Mutating a minibinder against ferrous iron transport protein A

A methionine on an exposed strand marked the binding site on the target, bacterial ferrous iron transport protein A. In the starting design, a minibinder of 93 residues, one strand paired with the backbone at this methionine while a helix lay against its side chain. All structures here were generated by modelling, and all effects on binding were computed from them rather than measured.

Target sequence: MPPLRLRATPGATMDTQPDSMGAEQARSEGRAIPLTQLPSGAQARVVRVVHDADGHWRKLSALGIVPGTMLQLVQRFPTYALRTGLAMVAIDKQLAALIEVEPL

Starting binder sequence: SNPGYMLIFLIKHMMKMQGVDPNDREAVYELLKRNATKMYVYPSDDEDDEEEARAFSSERIVRAGRELKRKLDRGEPIDEELLDMIIRALRQL

Modelled complex:
Amino acid sequence: MPPLRLRATPGATMDTQPDSMGAEQARSEGRAIPLTQLPSGAQARVVRVVHDADGHWRKLSALGIVPGTMLQLVQRFPTYALRTGLAMVAIDKQLAALIEVEPL
Amino acid sequence: SNPGYMLIFLIKHMMKMQGVDPNDREAVYELLKRNATKMYVYPSDDEDDEEEARAFSSERIVRAGRELKRKLDRGEPIDEELLDMIIRALRQL
């Protein structure tokens, strides 16, 4: 039981933990774009959902729009229609802008 | 944005994906039953998108979608009159 002292706070571990360093470096931040920039018909992986002040991210999360999930943008106009697994979701442009994706 | 309009567009896309003929009344009804819990519309509070949706929609499409959304939100069954409205809206779209 020696290594896990209470002194190790979750986010302040000084020793390099391969898991924390790897996860942070593995993020694809440089490739992520807002869903509003994805062409119609394209597939993408959700990288991040912006946590907006009005809390729309919670509803998007409940619909399965969370980091790591795959989606297809079916149509951009007049409304954003997405396919996420077995579900079809229609959202407005303001909400689509909260979803950052990596195109496939 | 108009949630009724959004809903009719989602149904149209599902019909295309599943090869459902809008003239096949029973197939349309079964698609609606099968997918009632799998269609989600989440309009923003922003009204700017409403004018764009209105530029494409007819009153028939908006009316059918609104009535369908109302019934789905209340757990009410899809009756024959509503099914007729939806089929007419889908043919127009």
């Amino acid at each position: 039981m020696p290594p896990l002292r209470l002194r190790a706070t979750p986010g302040a571990t000084m020793d390099t933990q391969p898991d924390s360093m790897g996860a942070e470096q593995a993020r694809s931040e440089g490739r992520a774009i807002p869903l509003t920039q994805l062409p119609s018909g394209a597939q993408a992986r959700v990288v991040r959902v912006v946590h907006d002040a009005d809390g729309h991210w919670r509803k998007l999360s409940a619909l399965g729009i969370v980091p790591g999930t795959m989606l297809q943008l079916v149509q951009r106009f007049p409304t954003y229609a997405l396919r996420t697994g077995l579900a079809m979701v229609a959202i407005d442009k303001q909400l689509a802008a909260l979803i950052e994706v990596e195109p496939l | 944005s108009n949630p009724g309009y959004m809903l009719i567009f989602l149904i149209k896309h599902m019909m295309k994906m599943q090869g459902v003929d809008p003239n096949d009344r029973e197939a349309v009804y079964e698609l609606l039953k099968r997918n009632a819990t799998k269609m989600y519309v989440y309009p923003s509070d922003d009204e700017d998108d409403e004018e764009e949706a209105r530029a494409f929609s007819s009153e028939r499409i908006v009316r059918a979608g609104r009535e369908l959304k109302r019934k789905l939100d209340r757990g009410e069954p899809i009756d024959e009159e509503l099914l007729d409205m939806i089929i007419r809206a889908l043919r127009q779209l």

The binder's strand made backbone hydrogen bonds to the target's M88 and A90, and its first helix covered a largely nonpolar surface extending from P78 to M88. Each trial applied a mutation to the running best, initially the starting design.

Bearing the S1H mutation, the binder was predicted to bind with about unchanged strength. Like serine, histidine at this terminal position hydrogen-bonded to the target's D92, and it added a backbone bond there and contact with P78. The binder's S44 lost a hydrogen bond to D92, however, perhaps cancelling the gain. Serine was retained.

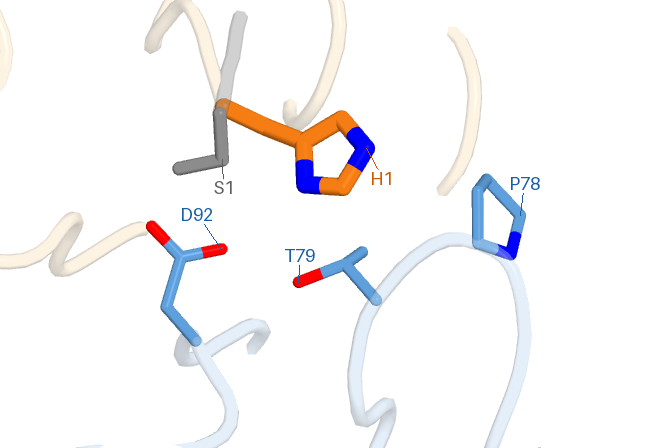
S1H beside the target's P78, T79 and D92, with the old side chain gray, the new one orange and target residues blue. In every panel, a dashed line is a polar contact in that particular model; only those that persist from model to model count as bonds in the text.

The M17Q trial returned a prediction roughly equivalent to the running best. Methionine in the first helix had rested against the target's R83, whereas glutamine hydrogen-bonded to it. Arginine offers both a hydrocarbon stem and a polar tip, so either partner may serve. Methionine stayed.

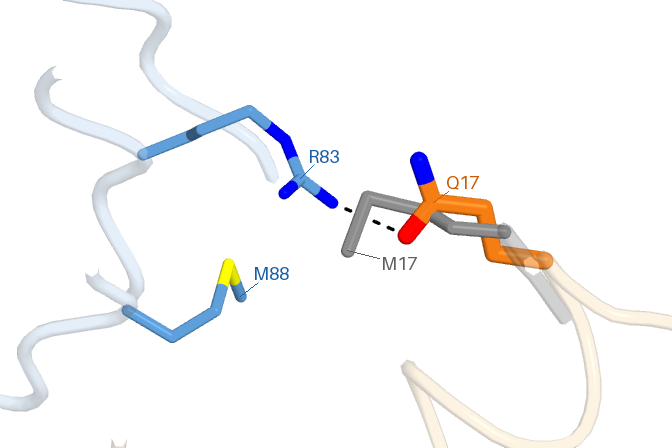
M17Q with the target's R83 and M88.

Next to the running best, the Y40K variant was predicted to bind worse. Tyrosine on the binder's strand had touched the target's L63, A87 and V89. Lysine preserved the backbone pairing and the contacts with L63 and V89, but not A87. A flexible, charged side chain probably suited this nonpolar patch poorly, and it was discarded.

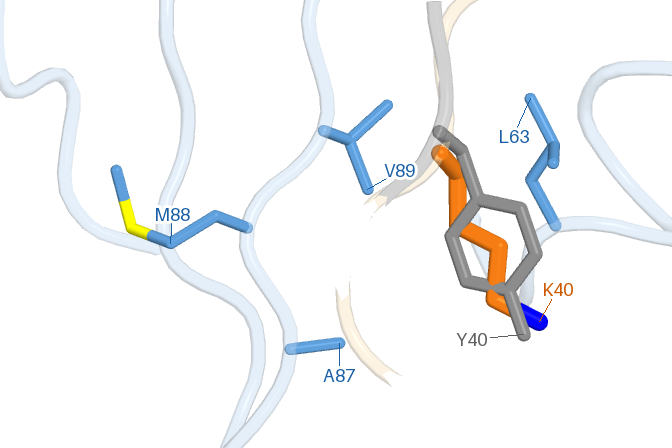
Y40K with the target's L63, A87, M88 and V89.

With L10K, the binder was expected to bind far less strongly. Leucine in the first helix had sat against the target's M88, V89 and A90, and with lysine no reliable bound arrangement emerged. Burying a charge there was probably too costly, and leucine remained.

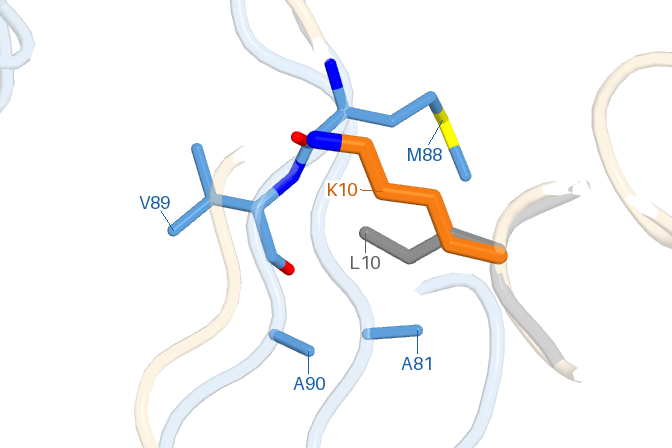
L10K, laid onto the earlier design's pose, with the target's A81, M88, V89 and A90.

The L10E trial gave a far worse prediction than the running best and was rejected. Glutamate, replacing the same leucine contacts, also left the complex without a dependable model. Since charges of both signs fared badly, the position appeared to need a nonpolar side chain.

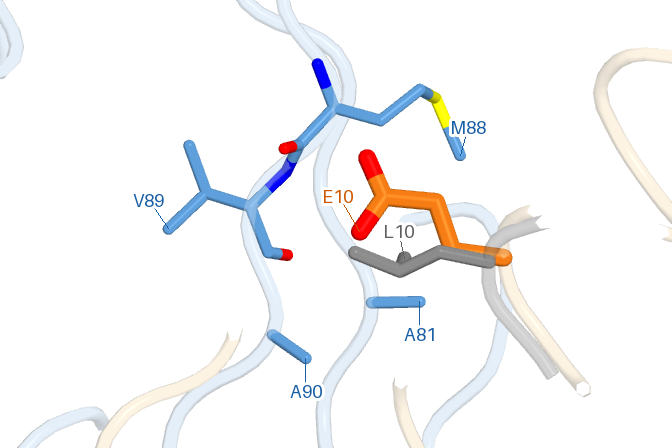
L10E, superimposed on the earlier design's pose, with the target's A81, M88, V89 and A90.

The Y40H variant was predicted to bind better and became the running best. Histidine kept the strand pairing and the contacts with the target's L63 and V89, while the binder's S44 newly reached the target's L95. Like lysine, histidine gave up A87, so that contact did not decide the outcome. A compact, mostly uncharged ring may have fitted better than either tyrosine or lysine.

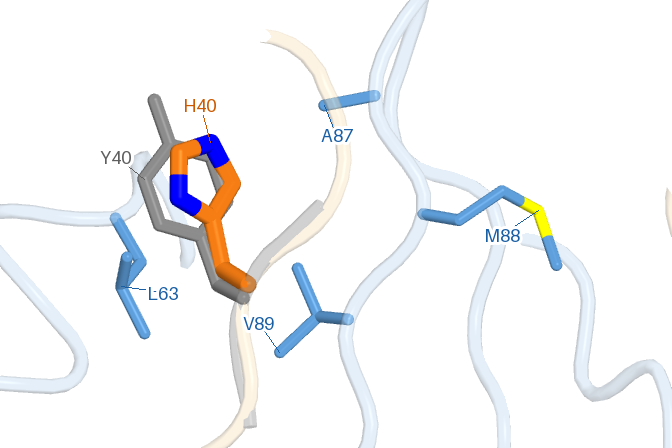
Y40H with the target's L63, A87, M88 and V89.

Carrying M6K, the binder bound less strongly in the prediction. Methionine in the first helix had contacted the target's T79, A90 and I91. Lysine exchanged I91 for a salt bridge with D92. Elsewhere the binder's H13 gained contact with the target's Q75, but its S1 lost hydrogen bonding to D92 and its Y42 left the target's L60. The salt bridge apparently did not repay these losses, and methionine was kept.

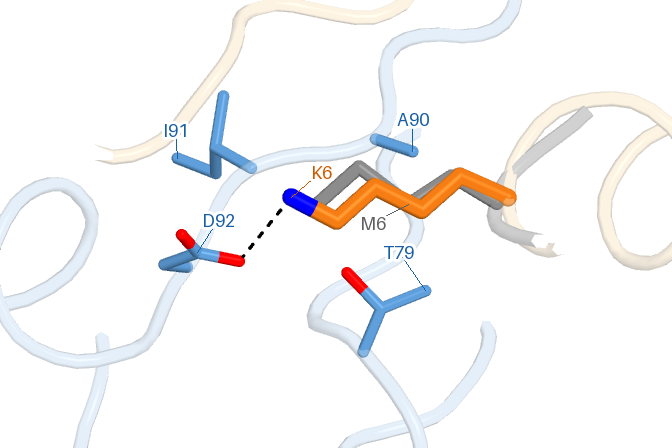
M6K with the target's T79, A90, I91 and D92.

For F56Y, the computed outcome was about equal to the running best. Both rings, on the binder's third helix, lay against the target's F77. The added hydroxyl found no evident partner, and the mutation was not adopted.

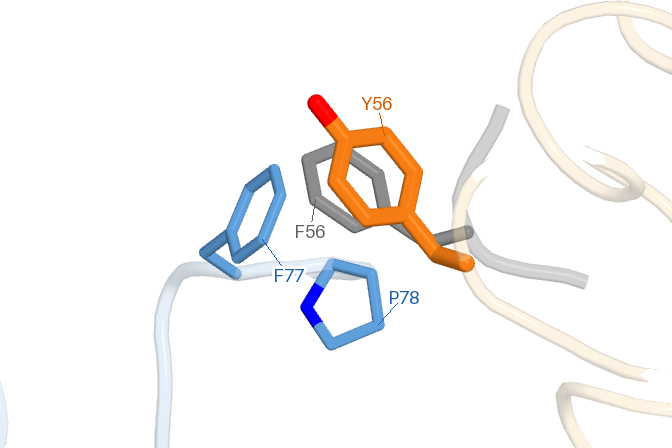
F56Y with the target's F77 and P78.

Compared with the running best, the M39F variant was predicted to bind better, and it was carried forward. Both side chains at this strand position only grazed the target's M88. The gains lay in the binder's first helix, where L10 reached the target's A81 and H13 both touched and hydrogen-bonded to Q75. Phenylalanine may have acted indirectly, adjusting how that helix sat against the strand.

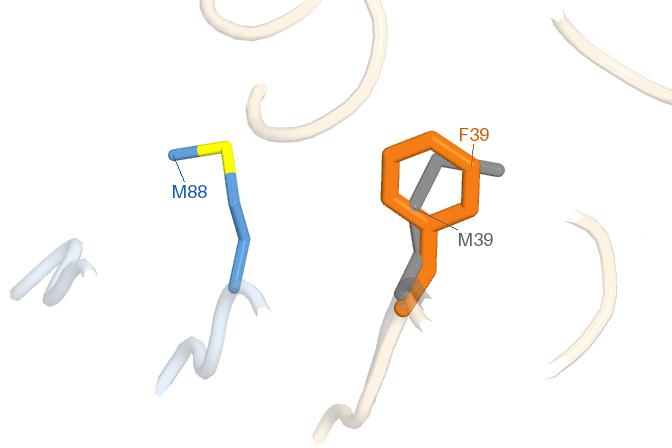
M39F with the target's M88.

The P3E mutation greatly weakened predicted binding and was dropped. Neither residue, near the start of the first helix, had lasting contact with the target, yet the binder's S1 lost its hydrogen bonds to the target's D92. Proline restricts the backbone and may have held the terminus in place. Glutamate may also have been repelled by the aspartate.

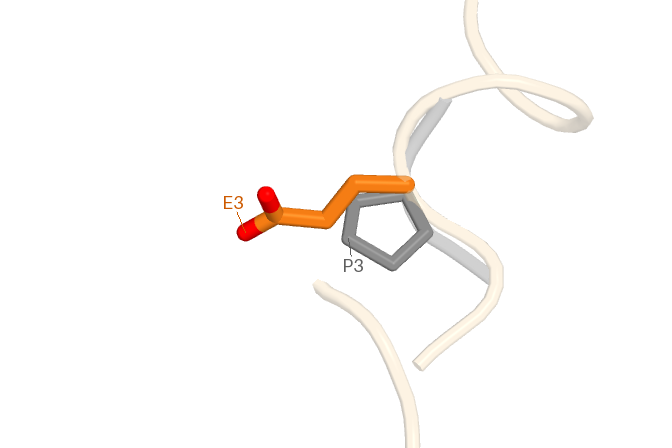
P3E, with no target residue close enough to be drawn.

The V62M trial yielded a worse prediction than the running best, so valine stayed. This position in the binder's fourth helix made no consistent target contact with either side chain, and the contacts left the result unexplained.

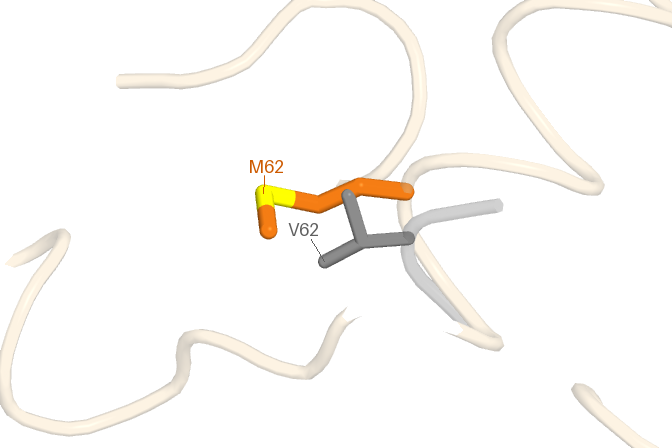
V62M, with no target residue near enough to be shown.

Relative to the running best, the Y42D variant was predicted to bind far worse. Tyrosine on the binder's strand had hydrogen-bonded to the target's H56, nestled against H56, K59, L60 and L95, and paired its backbone with A90. Aspartate gave no convincing complex and was rejected. It was presumably too short to fill the space and too polar for the leucines, despite the nearby lysine.

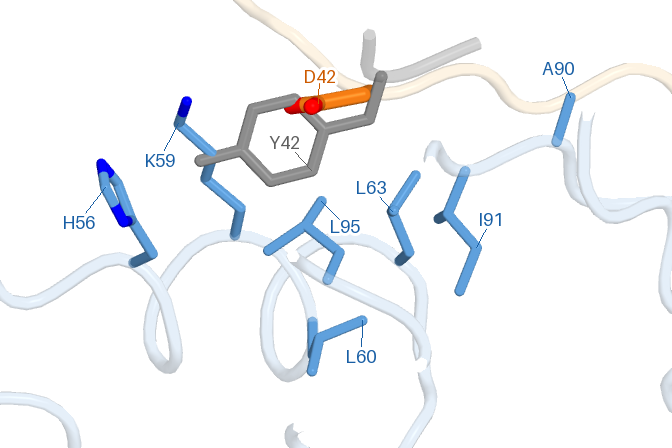
Y42D with the target's H56, K59, L60, L63, A90, I91 and L95.

Bearing F39H, the binder was expected to bind much less strongly. Phenylalanine had scarcely touched the target's M88, yet with histidine the binder could no longer be placed reliably. A ring alone was therefore insufficient, possibly because a polar one supported the binder's own fold poorly. Phenylalanine remained.

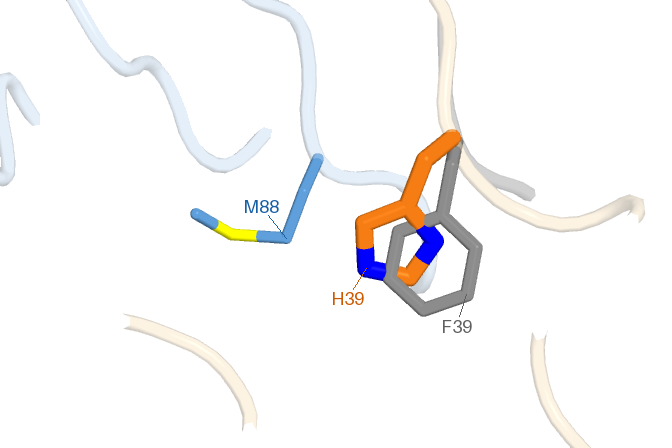
F39H with the target's M88.

The H40Y trial, a reversion, came out far worse in the prediction. Tyrosine regained the target's A87 and shared histidine's other contacts, so the contacts did not account for the drop. Histidine, now favored with either methionine or phenylalanine before it, was retained.

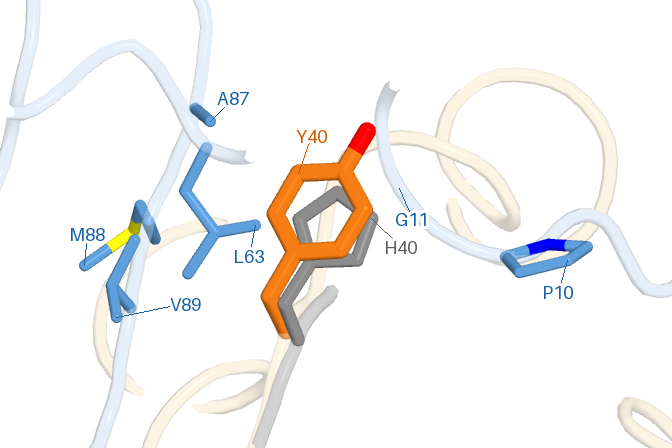
H40Y, with the old binder laid onto the new pose, beside the target's P10, G11, L63, A87, M88 and V89.

Set against the running best, the F39I variant was modelled as binding far worse and was discarded. Isoleucine likewise only brushed the target's M88, but hydrogen bonds from the binder's S1 and H13 to the target's D92 and Q75 disappeared. Since phenylalanine had been preferred to methionine, histidine and isoleucine, a large, flat, nonpolar side chain seemed best able to position the first helix.

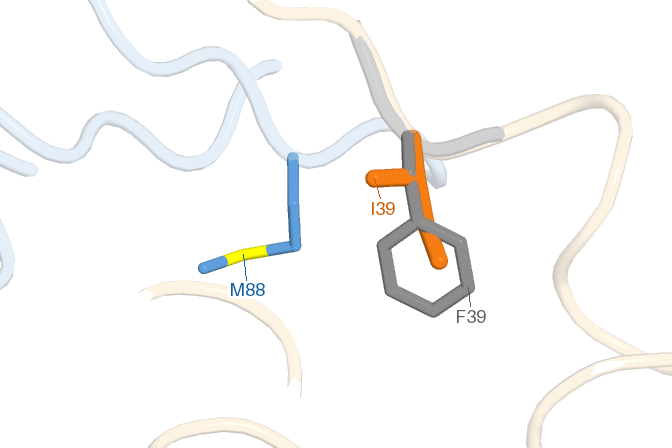
F39I with the target's M88.

With Y5F, the binder was predicted to bind more strongly, and this variant became the running best. Both rings in the first helix lay on the target's P78, and the binder's H13 lost its hydrogen bond to the target's Q75. The contacts showed no clear gain, although removing an unpartnered hydroxyl may have suited the nonpolar proline.

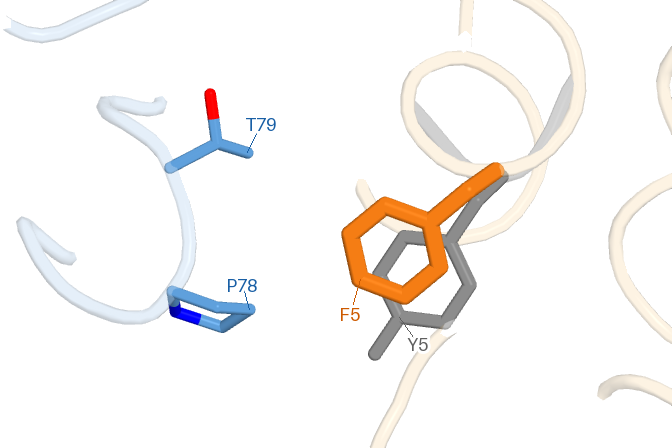
Y5F with the target's P78 and T79.

The best design overall combined Y5F, M39F and Y40H. It had a confidently modelled interface and was predicted to bind far better than the starting design.

Final binder sequence: SNPGFMLIFLIKHMMKMQGVDPNDREAVYELLKRNATKFHVYPSDDEDDEEEARAFSSERIVRAGRELKRKLDRGEPIDEELLDMIIRALRQL

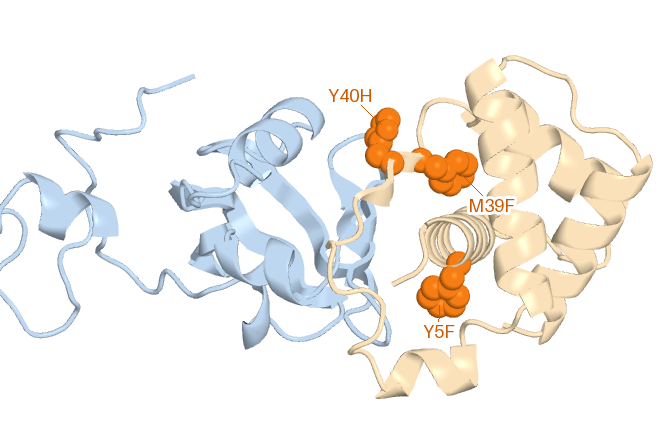
The whole final complex, with the target pale blue, the binder pale orange and side chains that differ from the start as orange spheres.

Overall, the predictions favored a binder strand paired with the target's M88 and A90, carrying histidine at position 40 against L63 and V89, and tyrosine at 42 against H56 and the neighboring leucines. On the first helix they favored nonpolar side chains: phenylalanine at 5 over the target's P78, methionine at 6 against A90 and I91, and leucine at 10 against A81 and the paired strand. Binder positions 1, 17 and 56 tolerated the alternatives tried, whereas F39, P3 and V62 were best preserved despite little or no target contact. The predictions argued most consistently against introducing charge at binder positions 6, 10, 40 and 42, even where a salt bridge could form.